The binder, an antibody Fv, covered a helix face and a neighbouring strand on a heavy-metal-associated domain-containing protein from Deinococci. This surface set an exposed phenylalanine among arginines and glutamates. All structures and changes in binding described here were computed, and none was measured at the bench.

Target sequence: MADATARVLMGVRGMDTPEARERVMATLRFVPGVMEVTPGDAGRVAVEYDAGEITAMDLIRALRKIGFLAGME

Starting design: VH: QVQLVQSGAEVKKPGASVKVSCKASGYTFGKREFNWMRQAPGQGLEWMGWINPTTGYTKYADKFQGRVTFTLDTSISTAYMELSRLRSDDTAVYYCARTGASLNYFIYWGQGTLVTVSS VL: DVVMTQSPLSLPVTLGQPASISCRSSQSIDDSDIIIFLHWYLQKPGQSPQLLIYKISNRFSGVPDRFSGSGSGTDFTLKISRVEAEDVGVYYCMQMTPFSLTFGQGTKLEIK

Residues were numbered sequentially along each chain, without an antibody scheme. Those marked heavy or light belonged to the binder, and all others to the target.

At the start, light I35, light F37, light M96, light P98 and heavy N104 surrounded target F30, while light F99 lay against target R23. The heavy chain supplied the polar contacts, including salt bridges from heavy K31 to target E36 and from heavy E33 to target R29, and a hydrogen bond from heavy N52 to target E22. Each variant was made from, and compared with, the best design so far, called the parent.

Against the parent, the light F99P variant lost heavily on predicted affinity. The phenylalanine, in CDR-L3, had rested on target R23, and with proline the binder could not be placed reliably. Proline offers no aromatic face to an arginine and also restricts the backbone, and either may have mattered.

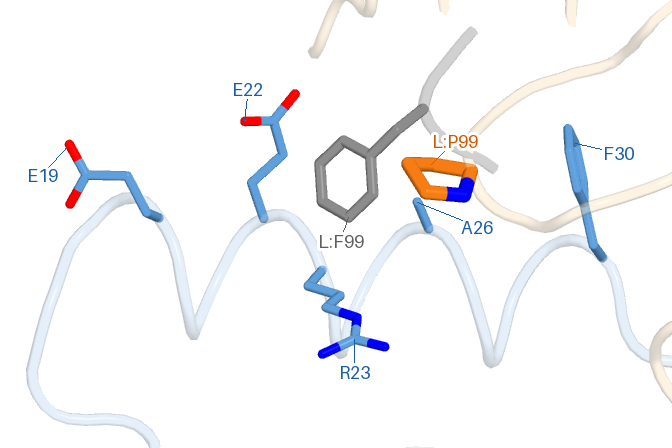
Light F99P near target E22, R23 and A26, with the old side chain in gray, the new one in orange and target residues in blue. Here and below, any dashes link polar atoms that lie close in one sampled model; a bond that most other predictions lack is treated as absent in the text.

Heavy Y57N/light D33S/light P98S was predicted to render the binder far less potent than the parent at binding the target. Heavy Y57 had covered target E22, light P98 had fitted against target T27 and F30, and light D33 had grazed target K65. No dependable pose emerged. Smaller or more polar residues probably gave up useful packing, though the blame could not be divided among the replacements.

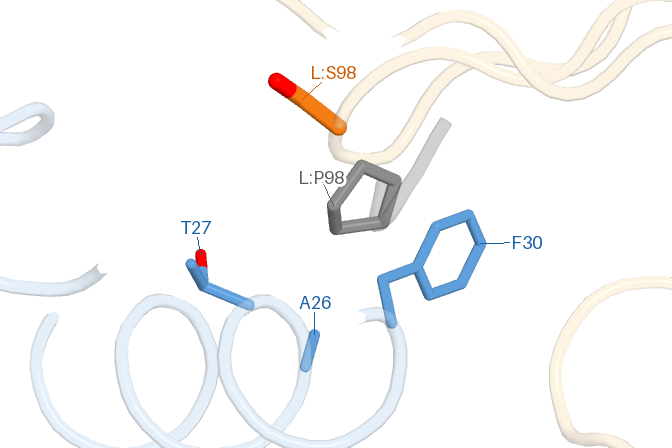
Light P98S beside target A26, T27 and F30, with the variant laid onto the parent's pose.

Introduced into the binder, light P98L gave a computed affinity that was severely compromised. The proline's contacts with target T27 and F30 gave way to an uncertain pose, even though leucine is also hydrophobic. Together with the serine variant, this suggested that CDR-L3 relied on proline's compact ring or on the turn it imposes.

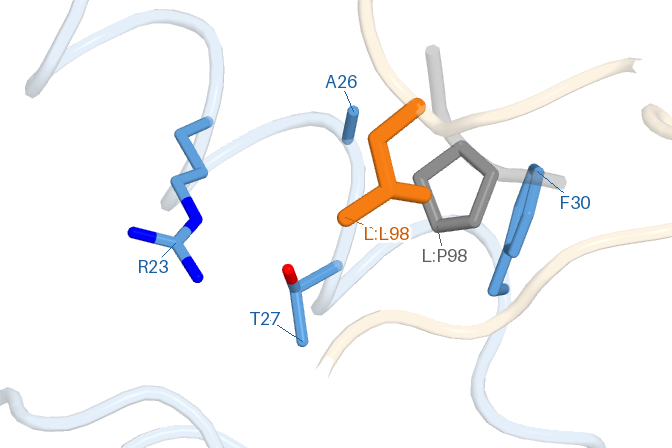
Light P98L with target R23, A26, T27 and F30.

The heavy S102V/light I35S/light M96D variant fell far behind the parent on modelled affinity. Heavy S102 had only brushed target V34, but both light residues had lain against target F30, and the variant had no well-defined position on the target. A hydroxyl and a carboxylate are poor partners for a phenyl ring, which made the light replacements plausible causes, although neither was tested alone.

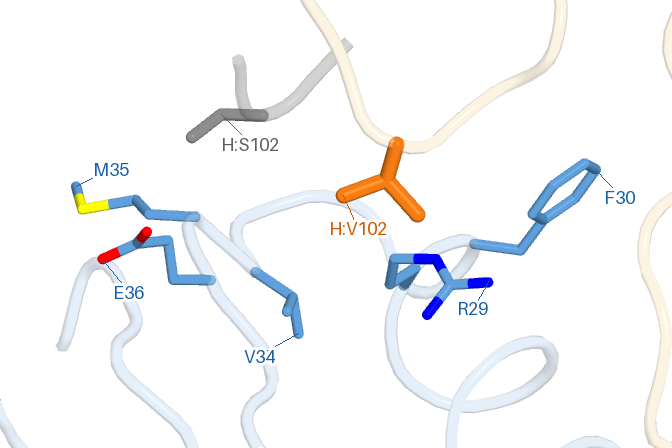
Heavy S102V near target V34, M35 and E36, with the variant laid onto the parent's pose.

On its own, heavy Y57N was expected to make the binder less potent than the parent. The CDR-H2 tyrosine had lain along target E22, and with asparagine the complex was modelled without confidence. A short amide presumably could not cover the glutamate's carbon chain as the broad ring had.

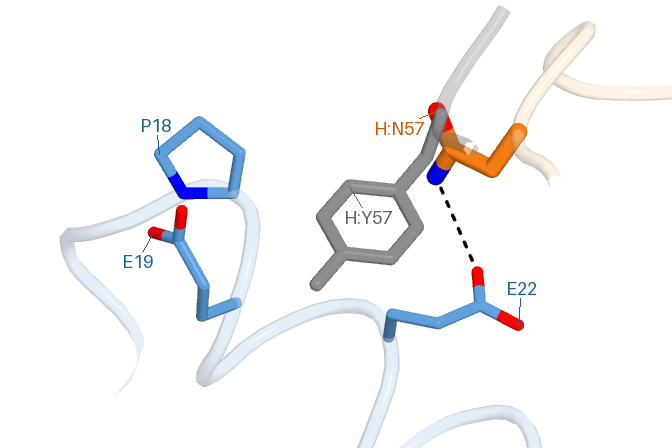
Heavy Y57N beside target P18, E19 and E22.

With heavy R32W in place, predicted affinity was compromised. The CDR-H1 arginine had made only glancing contact with target R29, and the tryptophan variant yielded no trustworthy pose. So slight a contact did not explain the loss, though the bulky indole may have been hard to accommodate.

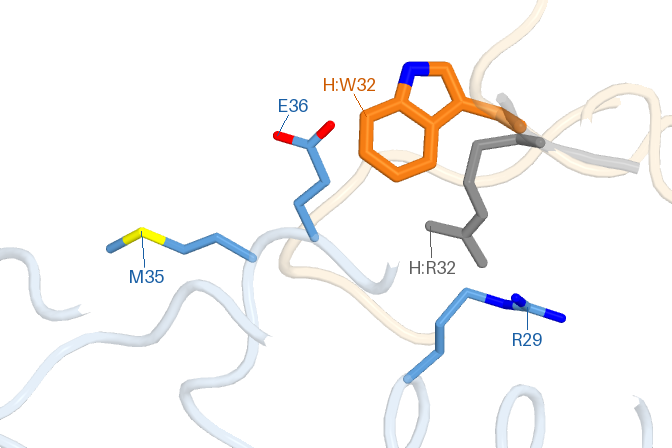
Heavy R32W with target R29, M35 and E36.

Against the parent, the heavy A101S variant roughly tied on computed affinity. The CDR-H3 alanine had no lasting contact with the target, and serine just reached target M35. The added hydroxyl apparently found nothing useful to do, and alanine was retained.

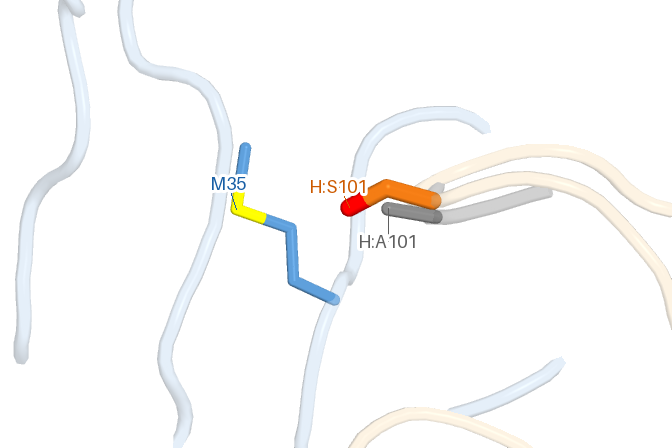
Heavy A101S near target M35, with the parent laid onto the variant's pose.

Light I34S was predicted to leave the binder about as potent as the parent. The CDR-L1 isoleucine had no consistent partner, whereas serine skimmed target F30, V31 and P32. Meanwhile, light I35 came away from target F30. The small gain and loss may have cancelled, and the replacement was not kept.

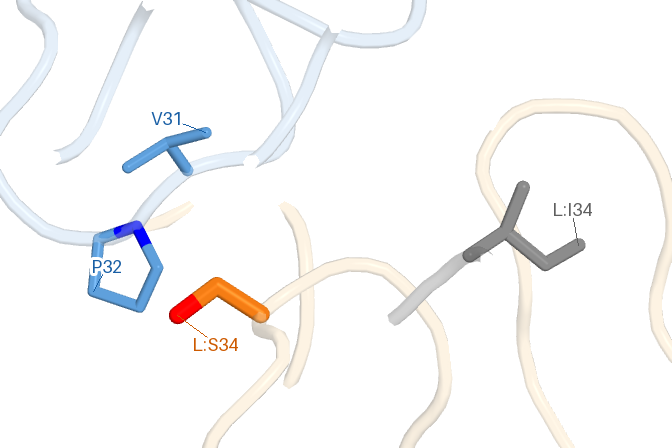
Light I34S near target V31 and P32, with the parent laid onto the variant's pose.

Introduced into the binder, heavy F29R gave an improved modelled affinity. The CDR-H1 phenylalanine had made no sustained contact, but arginine formed a salt bridge with target E48, on a strand. The bridge from heavy K31 to target E36 was lost in exchange. A long, positive side chain seemed well suited to reaching this acidic patch, and the variant became the parent.

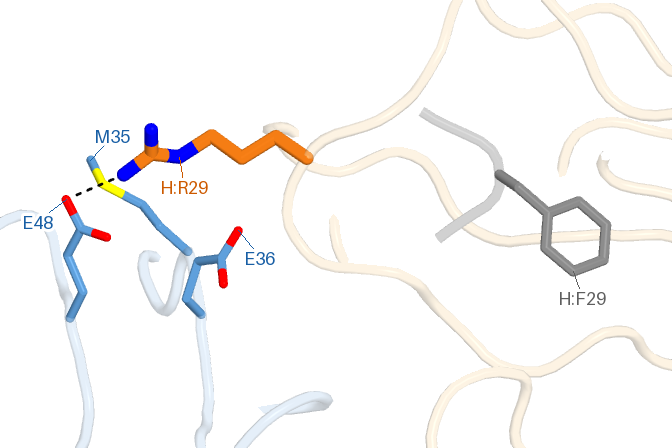
Heavy F29R with target M35, E36 and E48, with the earlier binder laid onto the variant's pose.

The heavy S102G variant beat the parent on predicted affinity. Serine had no stable contact in that parent, whereas glycine made backbone-to-backbone hydrogen bonds with target G33 and V34, and heavy A101 settled against target M35. Being flexible and lacking a side chain, glycine probably let CDR-H3 approach closely enough to pair with the strand. It was carried forward alongside heavy F29R.

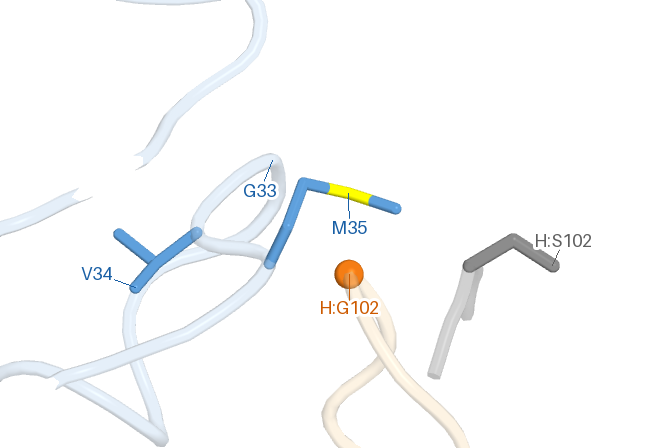
Heavy S102G beside target G33, V34 and M35.

Light M96I was expected to leave the binder's potency about equal to the parent's. Methionine and isoleucine both pressed against target F30. Considering the earlier variant that carried aspartate here, hydrophobic character seemed to matter more than exact shape. The parent kept its methionine.

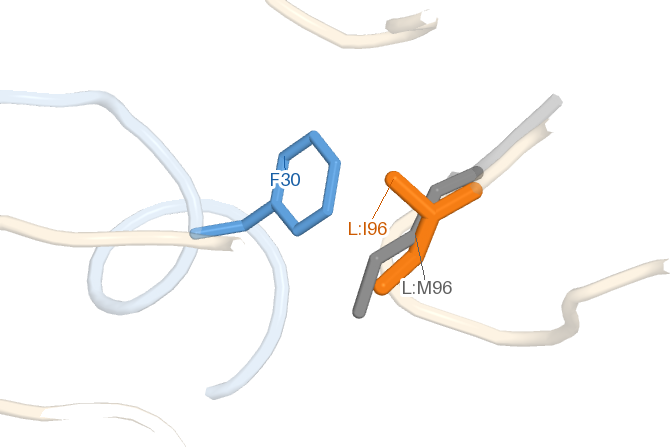
Light M96I next to target F30.

Introduced together, heavy N52D/heavy T54N/light L101A improved the computed affinity. In CDR-H2, heavy N52 had hydrogen-bonded to target E22. Aspartate instead formed a salt bridge with target R29, while lying against E22 despite their like charges. Heavy N54 grazed target R29, where threonine had no regular contact, and light position 101 engaged the target neither before nor after. Heavy R32 also came near the like charge of target R29. The new bridge may have outweighed both repulsions, but no replacement was added alone, and all three passed into the parent.

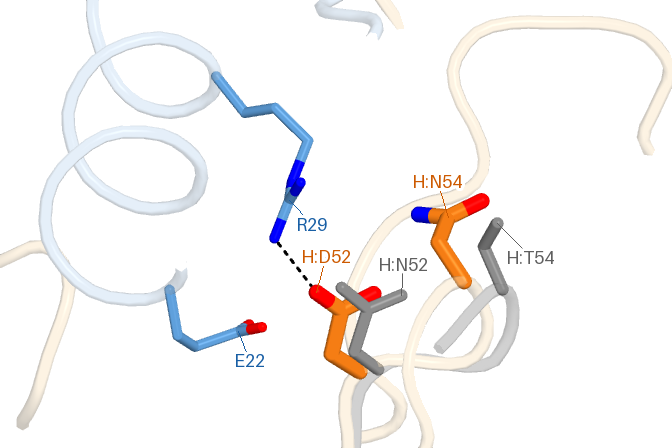
Heavy N52D/T54N with target E22 and R29.

Against the parent, the heavy E33R/light I34L/light I35N variant lost by a wide margin on predicted affinity. Heavy E33 had bridged to target R29 while sitting near target E22. By this stage CDR-L1 lay on another helical stretch, with light I34 on target D58, R61 and A62 and light I35 on target A62 and K65. The variant could not be positioned with any certainty. Reversing the charge beside target R29 and disturbing the helix packing were both credible causes, and could not be separated.

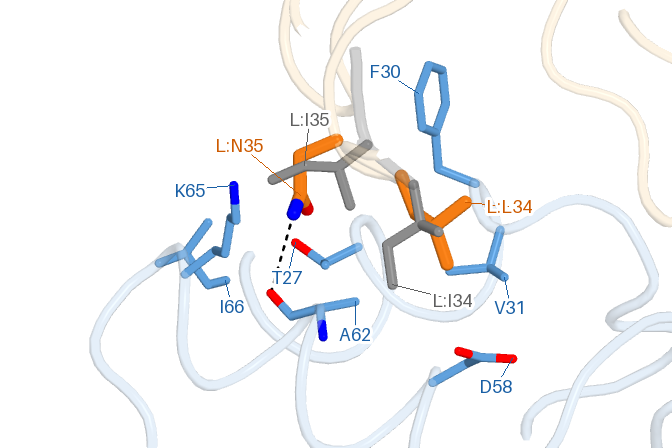
Light I34L/I35N near target F30, D58, A62 and K65.

Heavy N104R was predicted to render the binder much less potent than the parent. Like the CDR-H3 asparagine, arginine lay against target F30, and it added a hydrogen bond to that residue's backbone. However, light I35 shifted from target A62 to F30, light I34 left target R61, and heavy R32 lost its hydrogen bond to the backbone of target R29. Making room for the longer side chain apparently cost more across the interface than it gained locally.

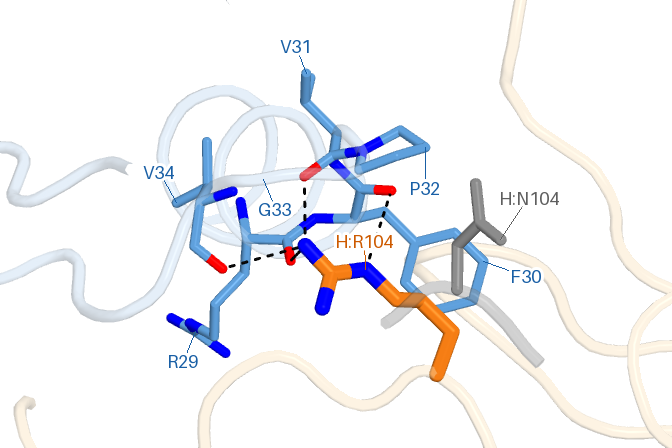
Heavy N104R beside target R29, F30, V31 and P32.

Placed in the binder, heavy D52P gave a sharply reduced modelled affinity. Proline still touched target E22 but could not bridge to target R29. Heavy R32 also stopped packing against target R29, and heavy A101 against target M35, although light F99 reached target I66. The result supported a role for the aspartate's charge, but proline may also have distorted the loop.

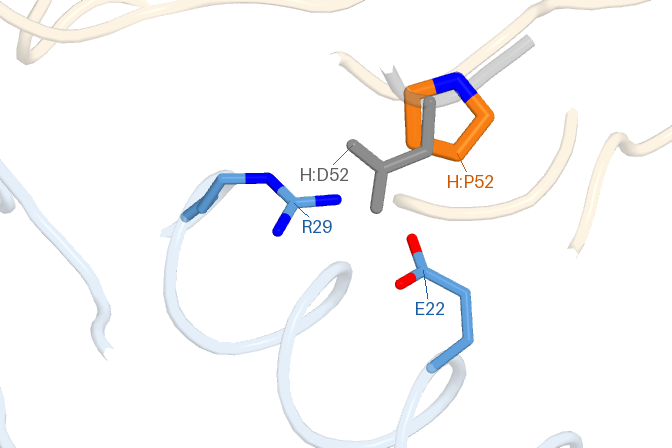
Heavy D52P with target E22 and R29.

The heavy N54S variant finished about level with the parent on computed affinity. Asparagine's faint contact with target R29 disappeared, and serine made no steady one of its own. Asparagine was retained, but it seemed unlikely to have driven the gain seen when it entered the design.

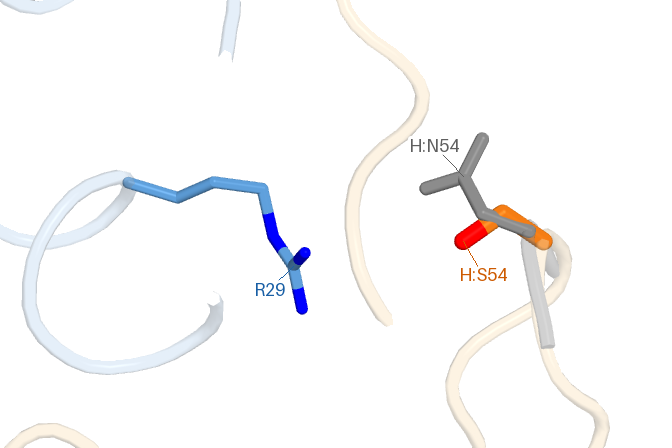
Heavy N54S near target R29.

Heavy R29S/D52M/Y57L was expected to make the binder far less potent than the parent. Serine gave up the salt bridges that heavy R29 by then made with both target E36 and E48. Methionine traded the bridge to target R29 for packing against it and A26, and leucine touched target E22 without reaching E19 as tyrosine had. Heavy R32 lost its bond to the target M35 backbone, and heavy W50 left target E22. A new backbone hydrogen bond from heavy K31 to target R29, and the separation of heavy E33 from target E22, did not compensate. The missing salt bridges probably contributed, though individual effects were unresolved.

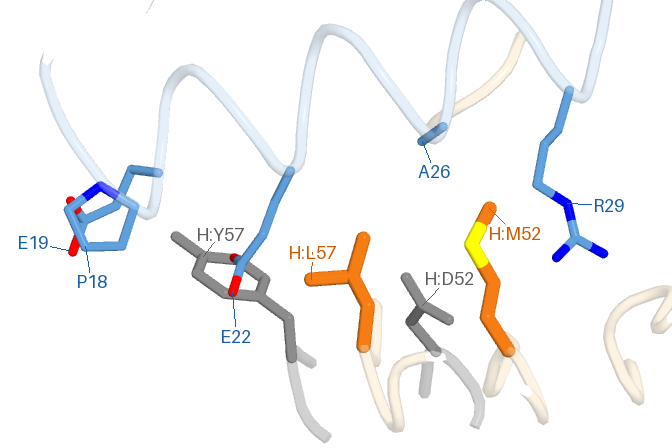
Heavy D52M/Y57L with target E19, E22, A26 and R29.

Introduced into the binder, heavy G102T lowered the predicted affinity. Threonine kept the backbone hydrogen bond to target G33 and leaned on G33 and M35, but the bond to target V34 was gone. Heavy A101 came off target M35, and heavy R32 lost its bonds to the backbones of target R29 and M35. As with serine, and perhaps valine, a side chain here appeared to obstruct close pairing with the strand.

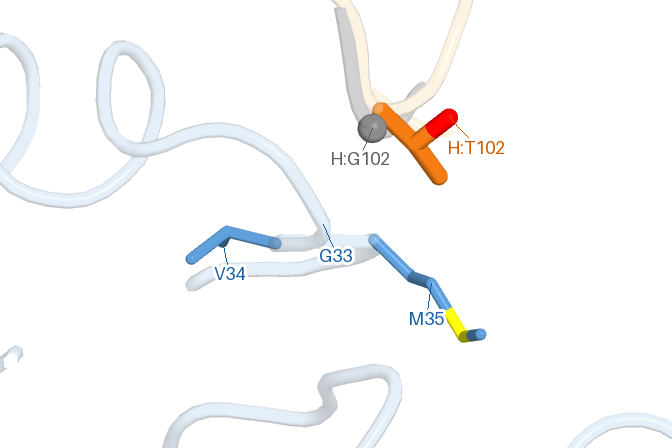
Heavy G102T beside target G33, V34 and M35.

The best design overall carried heavy F29R/N52D/T54N/S102G and light L101A. It was predicted to bind far better than the starting design, and its interface was modelled with confidence.

Final design: VH: QVQLVQSGAEVKKPGASVKVSCKASGYTRGKREFNWMRQAPGQGLEWMGWIDPNTGYTKYADKFQGRVTFTLDTSISTAYMELSRLRSDDTAVYYCARTGAGLNYFIYWGQGTLVTVSS VL: DVVMTQSPLSLPVTLGQPASISCRSSQSIDDSDIIIFLHWYLQKPGQSPQLLIYKISNRFSGVPDRFSGSGSGTDFTLKISRVEAEDVGVYYCMQMTPFSATFGQGTKLEIK

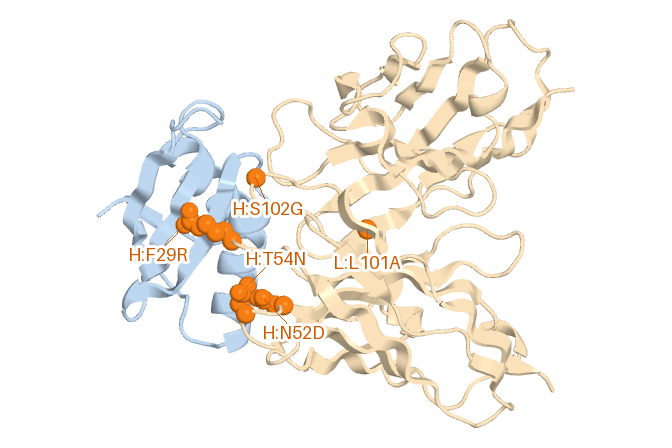
The whole final complex, with the target in pale blue, the binder in pale orange and the side chains that differ from the start as orange spheres.

Taken together, the predictions favored a binder that matched the target's charged patches: arginine at heavy 29 for target E36 and E48, and carboxylates at heavy 33 and 52 for target R29, even with target E22 nearby. Along the strand at target G33 to M35, they favored backbone contact, with glycine at heavy 102, a small residue at heavy 101 and arginine at heavy 32.

On the helices, they favored a close, largely hydrophobic fit around target F30, with proline at light 98, methionine or isoleucine at light 96 and a compact asparagine at heavy 104. Aromatic rings suited light 99, against target R23, and heavy 57, against target E19 and E22. Isoleucines at light 34 and 35 covered the region around target A62, although the evidence for their value, as for heavy E33, came only from combined replacements. The changes to avoid were a side chain at heavy 102, extra bulk at heavy 32 or 104, new prolines at heavy 52 or light 99 and, less certainly, polar replacements in the light-chain cluster around target F30 or a charge reversal facing target R29.